Researcher: The target is an O-acetyltransferase, with this sequence: MTDDSSGSGSGSESESESRSRHDRITHHRTAGPRNSLAYWTDAKHPLRIAINYVVVWLVRISPSLRLKRWLMRRIGVTVGDDVSWGLEATPDVFWPELITLEDHAIVGYDATLLCHEFLQDEYRTGEVVVGERAMIGAGAIVLPGVEIGAEARVAANSLVTRDVEPGTTVAGVPARPMGGDGRDTATDDGDAGTADAGNDENEDDTR

The starting minibinder is: DKAAKLISQLIILFIKMDEYAELEEDADDDDEEDEELKAAVKADVKESFSKIRKENYDPDNPALNLLFIVFLFLMQ

Backbone model:
């Protein structure tokens, strides 16, 4: 879903919005009667995409966290220290170089980081940043232009269409802050990590 | 069988590539011994690849040829 269809906050004209992912989107108009994907060989050299595709396939299936960091760096991803890339997680095949993974970030099983969108009359590119120690849950999808703040947590199967504030947890399609009322009645600072304070309600902490 | 042999060779190659990746993360760029070790391990990876290519090259297999191109790109 693009900013126009997300409905909340972006309004009909989005002319000067402070945290929109489209402040980090570059628009590339395509000439011709076909949709922009039909002209993909004009957007990126086909050999580079083929190489990226094979490398991304290796990044998806390898159990070695170190080899995956090396492989991702070789295709242009900025990868910090001790980043953990989950099995079946997929970086953008066309523009992996628009991805930044800061130190200690975790990208969970089968998550997808997208840095492009092919549309009818244009394609779009946008950077994705996963902040230091941030965690991207299993199966989550991050759209182009999104910045995930340090220590943020994206719940499993979420669609992230907006920046995620540092230290917060977001969930859903589209993702919204969990405990997004912002209120814990107990000690607010130290125990706002997951939805509730106790171990006995959510998934166990031993995972 | 030829496919099982190739798969075994590729697994060994990826284990060697993983060793090289470890050296790139851990080695001290200013240490001459570390640079010599990185070069030796890189050469071992390239030799392993060359053997796989020599034994398995098939001009009628474009998927395999793409894999070889990817390896050359990775080890530049």
């Amino acid at each position: 879903m693009t900013d126009d269809s997300s409905g909340s906050g972006s309004g009909s004209e989005s002319e000067s919005e402070s945290r929109s992912r489209h402040d980090r989107i570059t628009h590339h108009r395509t000439a011709g009667p076909r949709n922009s994907l039909a002209y993909w060989t004009d957007a990126k050299h086909p050999l580079r995409i083929a190489i990226n595709y094979v490398v991304v396939w290796l990044v998806r299936i390898s159990p070695s966290l170190r080899l995956k960091r090396w492989l991702m760096r070789r295709i242009g991803v900025t990868v910090g220290d001790d980043v953990s890339w989950g099995l079946e997680a997929t970086p953008d095949v066309f523009w992996p170089e628009l991805i930044t993974l800061e130190d200690h970030a975790i990208v969970g099983y089968d998550a997808t980081l997208l840095c492009h969108e092919f549309l009818q009359d244009e394609y779009r590119t946008g950077e994705v940043v996963v902040g230091e120690r941030a965690m991207i849950g299993a199966g989550a999808i991050v759209l182009p232009g999104v910045e995930i703040g340090a220590e943020a947590r994206v719940a499993a199967n979420s669609l992230v269409t907006r920046d995620v504030e540092p230290g917060t947890t977001v969930a859903g399609v589209p993702a919204r802050p969990m405990g997004g009322d912002g209120r814990d009645t107990a000690t607010d600072d130290g125990d706002a990590g997951t939805a509730d304070a106790g171990n006995d309600e959510n998934e166990d902490d031993t995972r | 069988d030829k496919a099982a042999k190739l798969i075994s060779q590729l697994i060994i190659l990826f284990i060697k590539m993983d060793e090289y990746a470890e050296l790139e993360e851990d080695a001290d760029d200013d240490d001459e011994e570390d640079e010599e070790l990185k070069a030796a391990v890189k050469a071992d990876v390239k030799e392993s690849f060359s053997k796989i290519r020599k034994e398995n090259y098939d001009p009628d297999n474009p998927a395999l040829n793409l894999l070889f191109i990817v390896f050359l790109f990775l080890m530049q």

Modeller: All structures and binding effects here are computed predictions, and experiments might show something different.

Researcher: The first round changes the binder's Ala21 to Gln and Glu25 to Asp, both in helix 1. Ala21 packs against the target's Leu67 and Trp70, and Glu25 forms salt bridges with its Arg69 and Arg73. Would that raise or lower predicted binding?

Modeller: Lower it sharply, most likely. No reliable bound arrangement emerges. Glutamine may crowd a snug spot, or the shorter aspartate may fall short of the arginines.

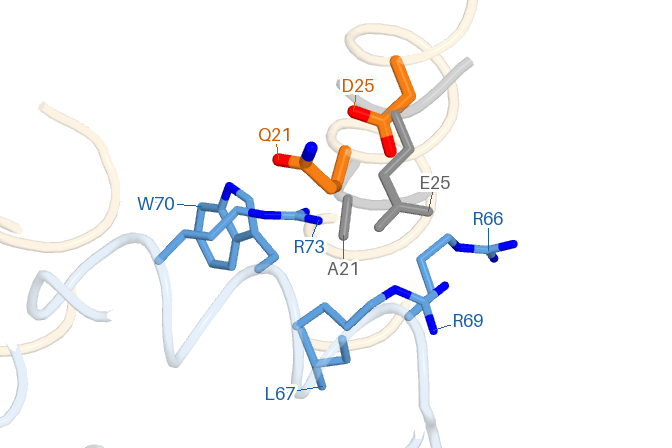
Ala21 to Gln and Glu25 to Asp near the target's Leu67, Arg69, Trp70 and Arg73, with old side chains gray, new ones orange and target residues blue. The close-ups each come from a single predicted structure, whose polar contacts are dashed; only those that persist from model to model count as bonds in the text.

Researcher: Back on the starting design, take Tyr20 to Arg and, in helix 3, Leu74 to Ile. Both touch the target's Trp70, and Leu74 also meets its Val55, Leu71 and Arg74. Is this variant worse?

Modeller: Yes, it is predicted to be worse. Both keep touching Trp70, but Ile74 loses Val55 and Leu71. Branching close to the backbone may shorten its reach, though Arg20 could share the blame.

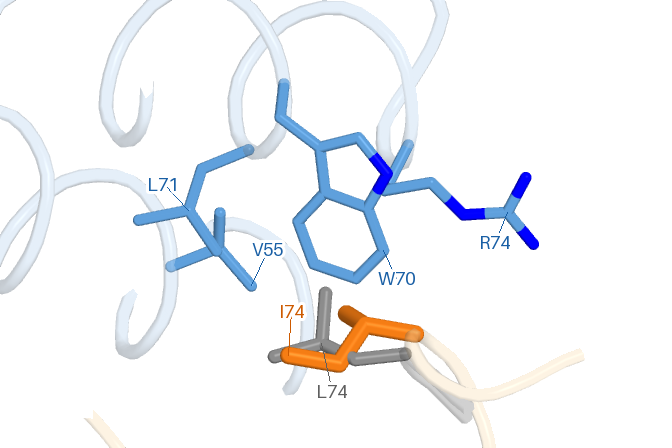
Leu74 to Ile beside the target's Val55, Trp70, Leu71 and Arg74.

Researcher: Next come Glu24 to Arg and Phe73 to Leu. Glu24 hydrogen-bonds to the target's Trp70, while Phe73 rests on its Ile51 and makes a backbone hydrogen bond with its Arg74. Do they strengthen or weaken the complex?

Modeller: They weaken it greatly in the prediction, leaving the binder's placement uncertain. Arginine brings positive charge toward an arginine-rich surface and leucine offers less area for packing, so either could be responsible.

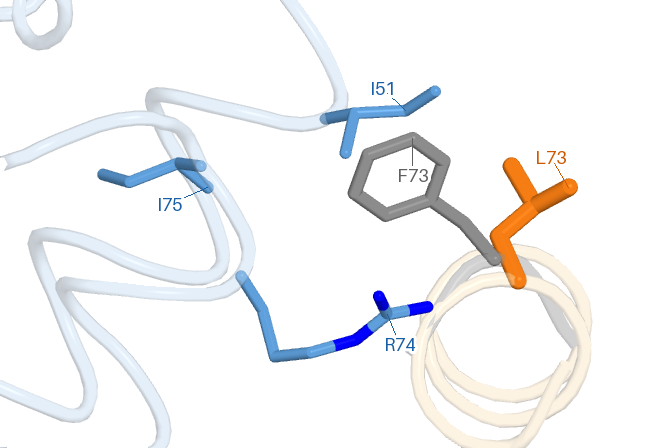
Phe73 to Leu near the target's Ile51 and Arg74.

Researcher: Would Phe14 to Leu with Ala21 to Asn raise or lower binding? Phe14, in helix 1, lies against the target's Leu58, and Ala21 against its Leu67 and Trp70.

Modeller: Lower it a lot, the model suggests. Leu14 only grazes Leu58, Asn21 loses Leu67, and the binder's Tyr20 and Glu24 stop packing on Trp70. A larger, polar residue at 21 may disturb the fit around that ring.

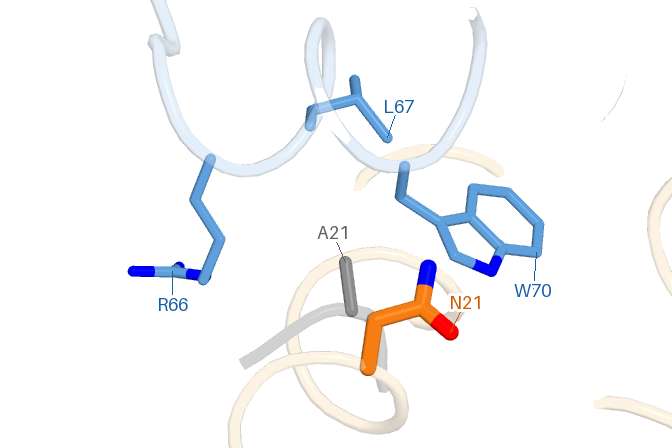
Ala21 to Asn beside the target's Leu67 and Trp70.

Researcher: Take Phe14 to Tyr and Glu25 to Phe, replacing the residues that meet the target's Leu58 and its Arg69 and Arg73. Is that worse than the best design so far?

Modeller: Yes, it's computed to be worse. Tyr14 shifts to the target's Leu67 and hydrogen-bonds to its Ser62. Phe25 touches its Arg73 and Asp81, which probably cannot make up for the lost salt bridges.

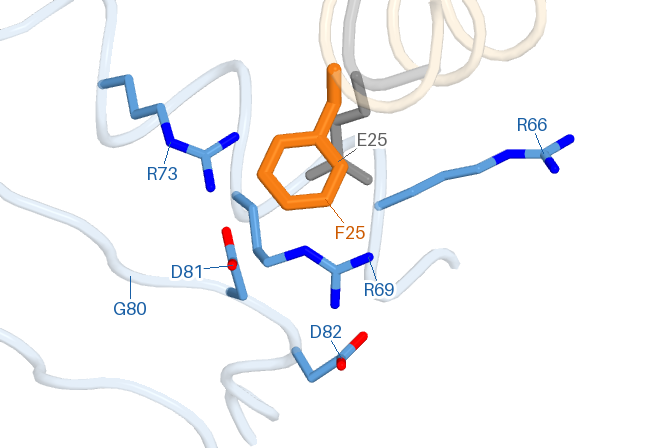
Glu25 to Phe near the target's Arg69, Arg73 and Asp81.

Researcher: In helix 3, Leu66 covers the target's Ala50 and Val54, while the terminal Gln76 just brushes its Arg74. Do Leu66 to Ala and Gln76 to Tyr strengthen or weaken the complex?

Modeller: They are expected to weaken it greatly. Ala66 makes no lasting contact, and Tyr76 stays as marginal as the glutamine. Lost hydrophobic packing at 66 is the likelier cause.

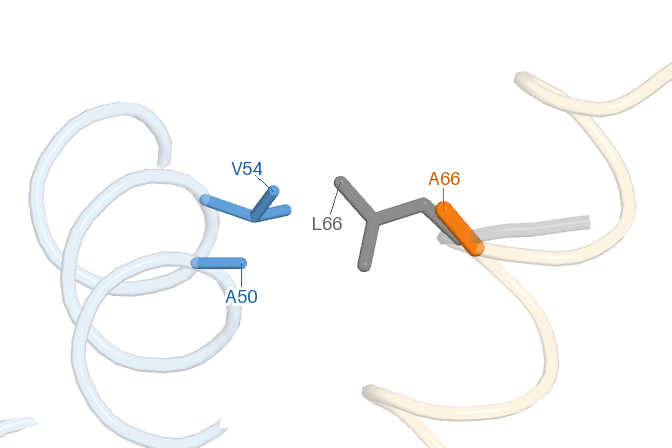
Leu66 to Ala opposite the target's Ala50 and Val54.

Researcher: How about Ala21 to Trp with Asp26 to Glu? Ala21 sits against the target's Leu67 and Trp70, and Asp26 has no stable contact. Does binding rise or fall?

Modeller: It most likely falls steeply, and the model cannot place the binder with confidence. Gln, Asn and Trp at 21 all appear in much poorer variants, suggesting little spare room, although each comes with another edit.

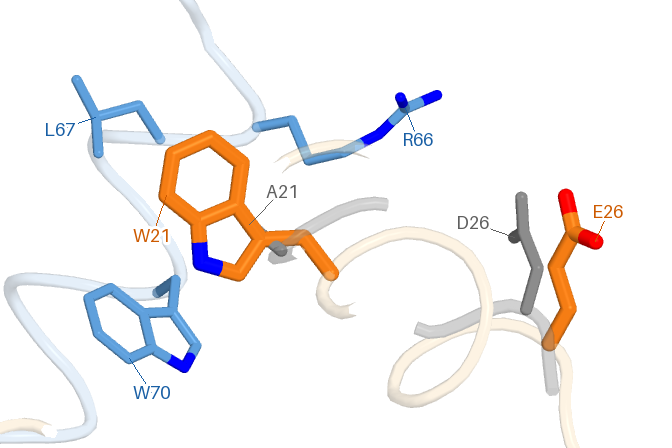
Ala21 to Trp and Asp26 to Glu near the target's Arg66, Leu67 and Trp70.

Researcher: Now Glu25 to Ser and Leu74 to Val. Glu25 pairs with the target's Arg69 and Arg73, and Leu74 nestles among its Val55, Trp70, Leu71 and Arg74. Is this variant worse?

Modeller: Yes, far worse by prediction. Ser25 holds no contact, and Val74, like isoleucine, misses Val55 and Leu71. Charge pairing and hydrophobic packing probably both suffer.

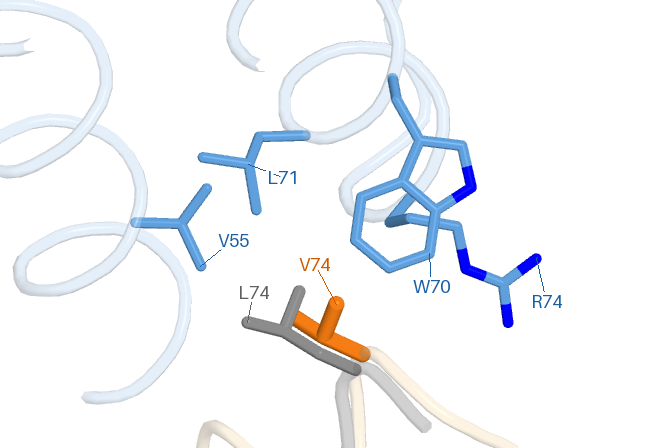
Leu74 to Val beside the target's Val55, Trp70, Leu71 and Arg74.

Researcher: Asp18 hydrogen-bonds to the target's Ser64 and touches its Leu67, while Lys42, in helix 2, has no regular partner. Do Asp18 to Arg and Lys42 to Phe strengthen or weaken the complex?

Modeller: They strengthen the modelled complex, and both carry forward in the new best design so far. Arg18 packs against Ser64, Phe42 grazes the target's Trp70, and the binder's Met17 gains Leu67. Extra nonpolar contact may help, but other contacts vanish, including Glu22's salt bridge with the target's Arg66, so the cause is unclear.

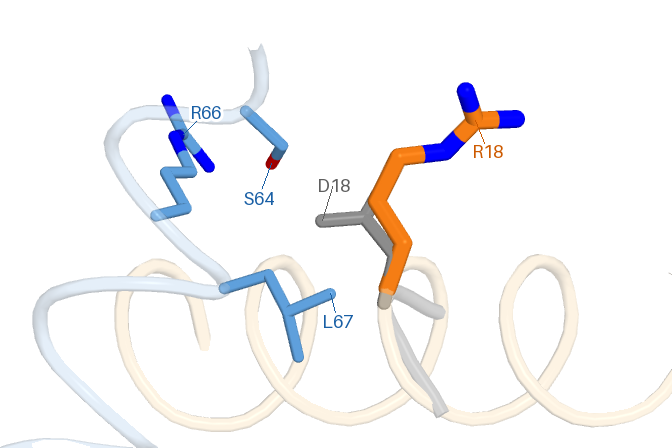
Asp18 to Arg near the target's Ser64, Arg66 and Leu67.

Researcher: In that design Glu25 pairs with the target's Arg66, Arg69 and Arg73, and Phe42 skims its Trp70. Would Glu25 to Met with Phe42 to Leu raise or lower binding?

Modeller: Lower it, according to the prediction. Met25 packs on Arg66 and Trp70 but cannot form salt bridges, and Leu42 loses touch with the target. As with Phe25, packing seems a poor substitute for charge.

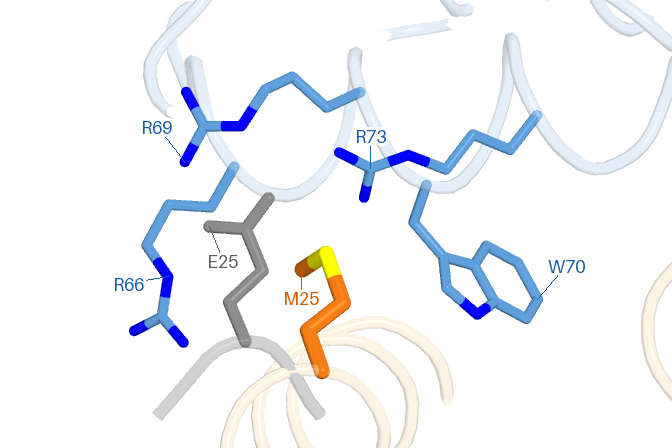
Glu25 to Met among the target's Arg66, Arg69, Trp70 and Arg73.

Researcher: Consider Leu66 to Gln and Leu67 to Val in the binder. The first packs against the target's Ala50 and Val54, and the second lightly touches Val54. Is this worse than the best design so far?

Modeller: Yes, it's predicted to be much worse. Gln66 only skims the target's Leu47, Ala50 and Ile51, Val67 has no lasting contact, and the binder's Ile69 loses Ile51. A polar amide probably suits this greasy patch poorly.

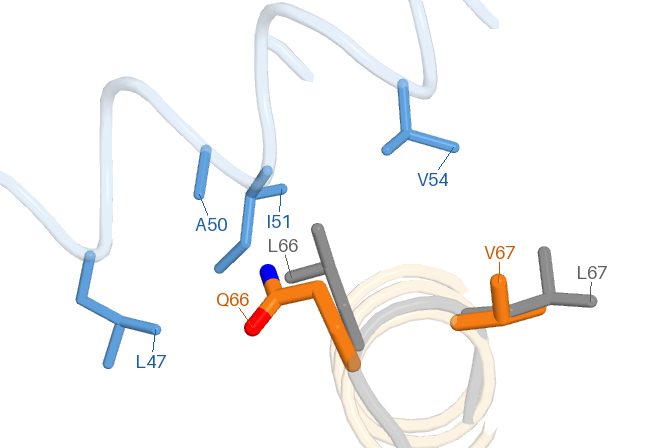
Leu66 to Gln and Leu67 to Val near the target's Leu47, Ala50, Ile51 and Val54.

Researcher: Do Phe14 to Leu and Val70 to Ala strengthen or weaken the complex? Phe14 contacts the target's Leu58, and Val70, in helix 3, its Ile51 and Val54.

Modeller: They strengthen it in the prediction, so both join the best design so far. Leu14 just brushes the target's Leu67, and Ala70 keeps Ile51 and Val54. The binder's Phe71 now packs on Leu58, Leu74 on Val55 and Phe42 on Trp70. Smaller side chains may let the helices settle closer. This also points to Asn21 as the earlier problem, though the background differs.

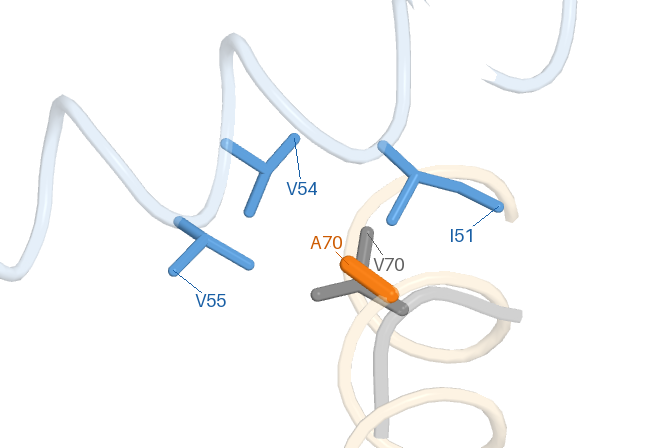
Val70 to Ala beside the target's Ile51, Val54 and Val55.

Researcher: From there, would Glu22 to Asp with Ile69 to Val raise or lower binding? Glu22 packs on the target's Arg66 and shares a backbone hydrogen bond with it, and Ile69 touches its Ile51.

Modeller: Lower it, most likely. Those contacts persist and Asp22 even adds a salt bridge with Arg66, so the contacts don't explain the decline.

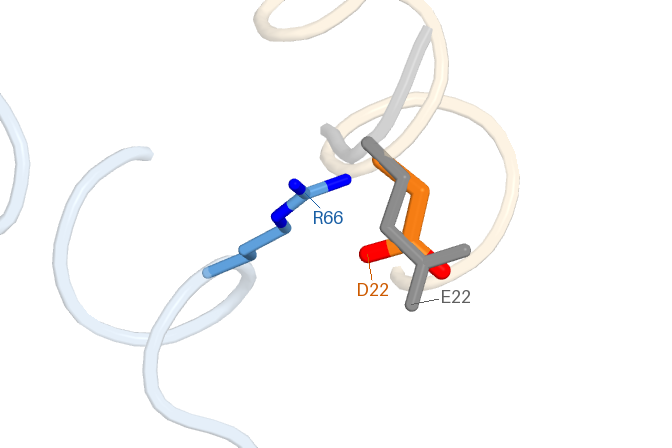
Glu22 to Asp beside the target's Arg66.

Researcher: In helix 2, neither Glu36 nor Val41 has a stable target contact. Is the variant with Glu36 to Lys and Val41 to Leu worse?

Modeller: No, predicted binding is comparable, and the edits aren't kept. Neither new residue engages the target, which probably explains the indifference.

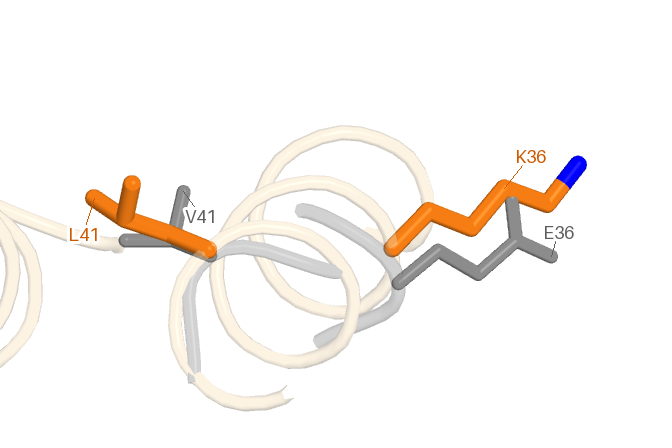
Glu36 to Lys and Val41 to Leu, with no target residue close enough to draw.

Researcher: Phe49 and Ser50, in the same helix, also lack steady target contacts. Do Phe49 to Leu and Ser50 to Ala strengthen or weaken the complex?

Modeller: Neither, in the model, so the best design so far stands. Both remain out of contact. Phe42 loses the target's Trp70 and Phe73 its backbone bond to the target's Arg74, apparently at little cost.

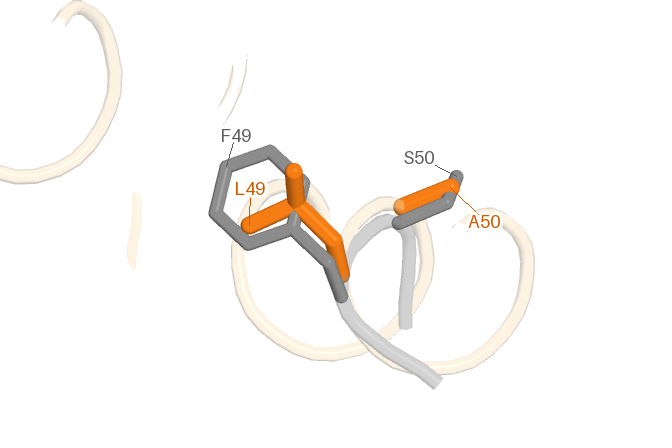
Phe49 to Leu and Ser50 to Ala, with no target residue nearby to show.

Researcher: Would Glu22 to Asp with Leu74 to Met raise or lower binding? Glu22 meets the target's Arg66. Leu74 packs among its Val55, Trp70, Leu71 and Arg74, with a backbone hydrogen bond to Arg74.

Modeller: The prediction is much lower binding. Asp22 again adds its salt bridge. Met74 keeps the packing partners, but both it and Phe73 lose their backbone bonds to Arg74, and Phe71 and Phe42 lose the target's Leu58 and Trp70. Flexible methionine may seat helix 3 less well, though Asp22 could contribute.

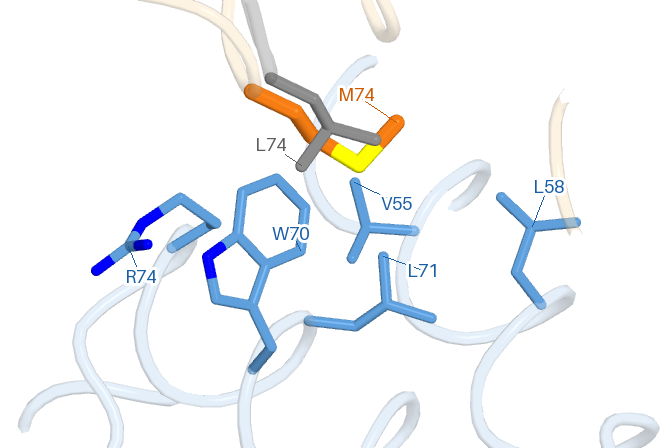
Leu74 to Met among the target's Val55, Leu58, Trp70, Leu71 and Arg74.

Researcher: Which design is best overall?

Modeller: The one combining Phe14 to Leu, Asp18 to Arg, Lys42 to Phe and Val70 to Ala. It is predicted to bind far better than the start, with a confidently modelled interface: DKAAKLISQLIILLIKMREYAELEEDADDDDEEDEELKAAVFADVKESFSKIRKENYDPDNPALNLLFIAFLFLMQ

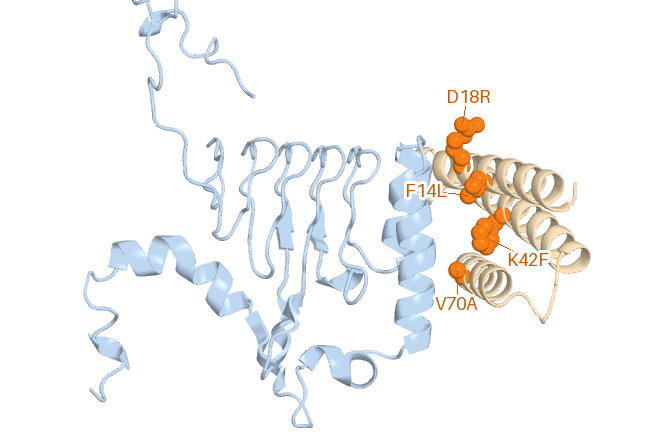
The final complex, with the target pale blue, the binder pale orange and the changed side chains as orange spheres.

Researcher: What does this target want from a binder?

Modeller: The predictions favor hydrophobic packing beside charge pairing. In helix 3, Leu66, Ile69, Ala70, Phe71 and Phe73 cover the target's Ala50, Ile51, Val54 and Leu58, while Leu74 reaches between its Val55, Trp70, Leu71 and Arg74. The binder's Met17, Tyr20, Ala21, Glu24 and Phe42 surround Trp70, Arg18 rests on the target's Ser64 and Leu67, and Glu25 and Asp26 supply negative charge to its arginines.

Since the edits come in pairs, individual preferences are inferred. The predictions favor small residues at 21 and 70, glutamate at 25, and leucine at 66 and 74. They argue against enlarging 21, shortening 22, shortening or neutralizing 25, making 66 small or polar, and putting Ile, Val or Met at 74.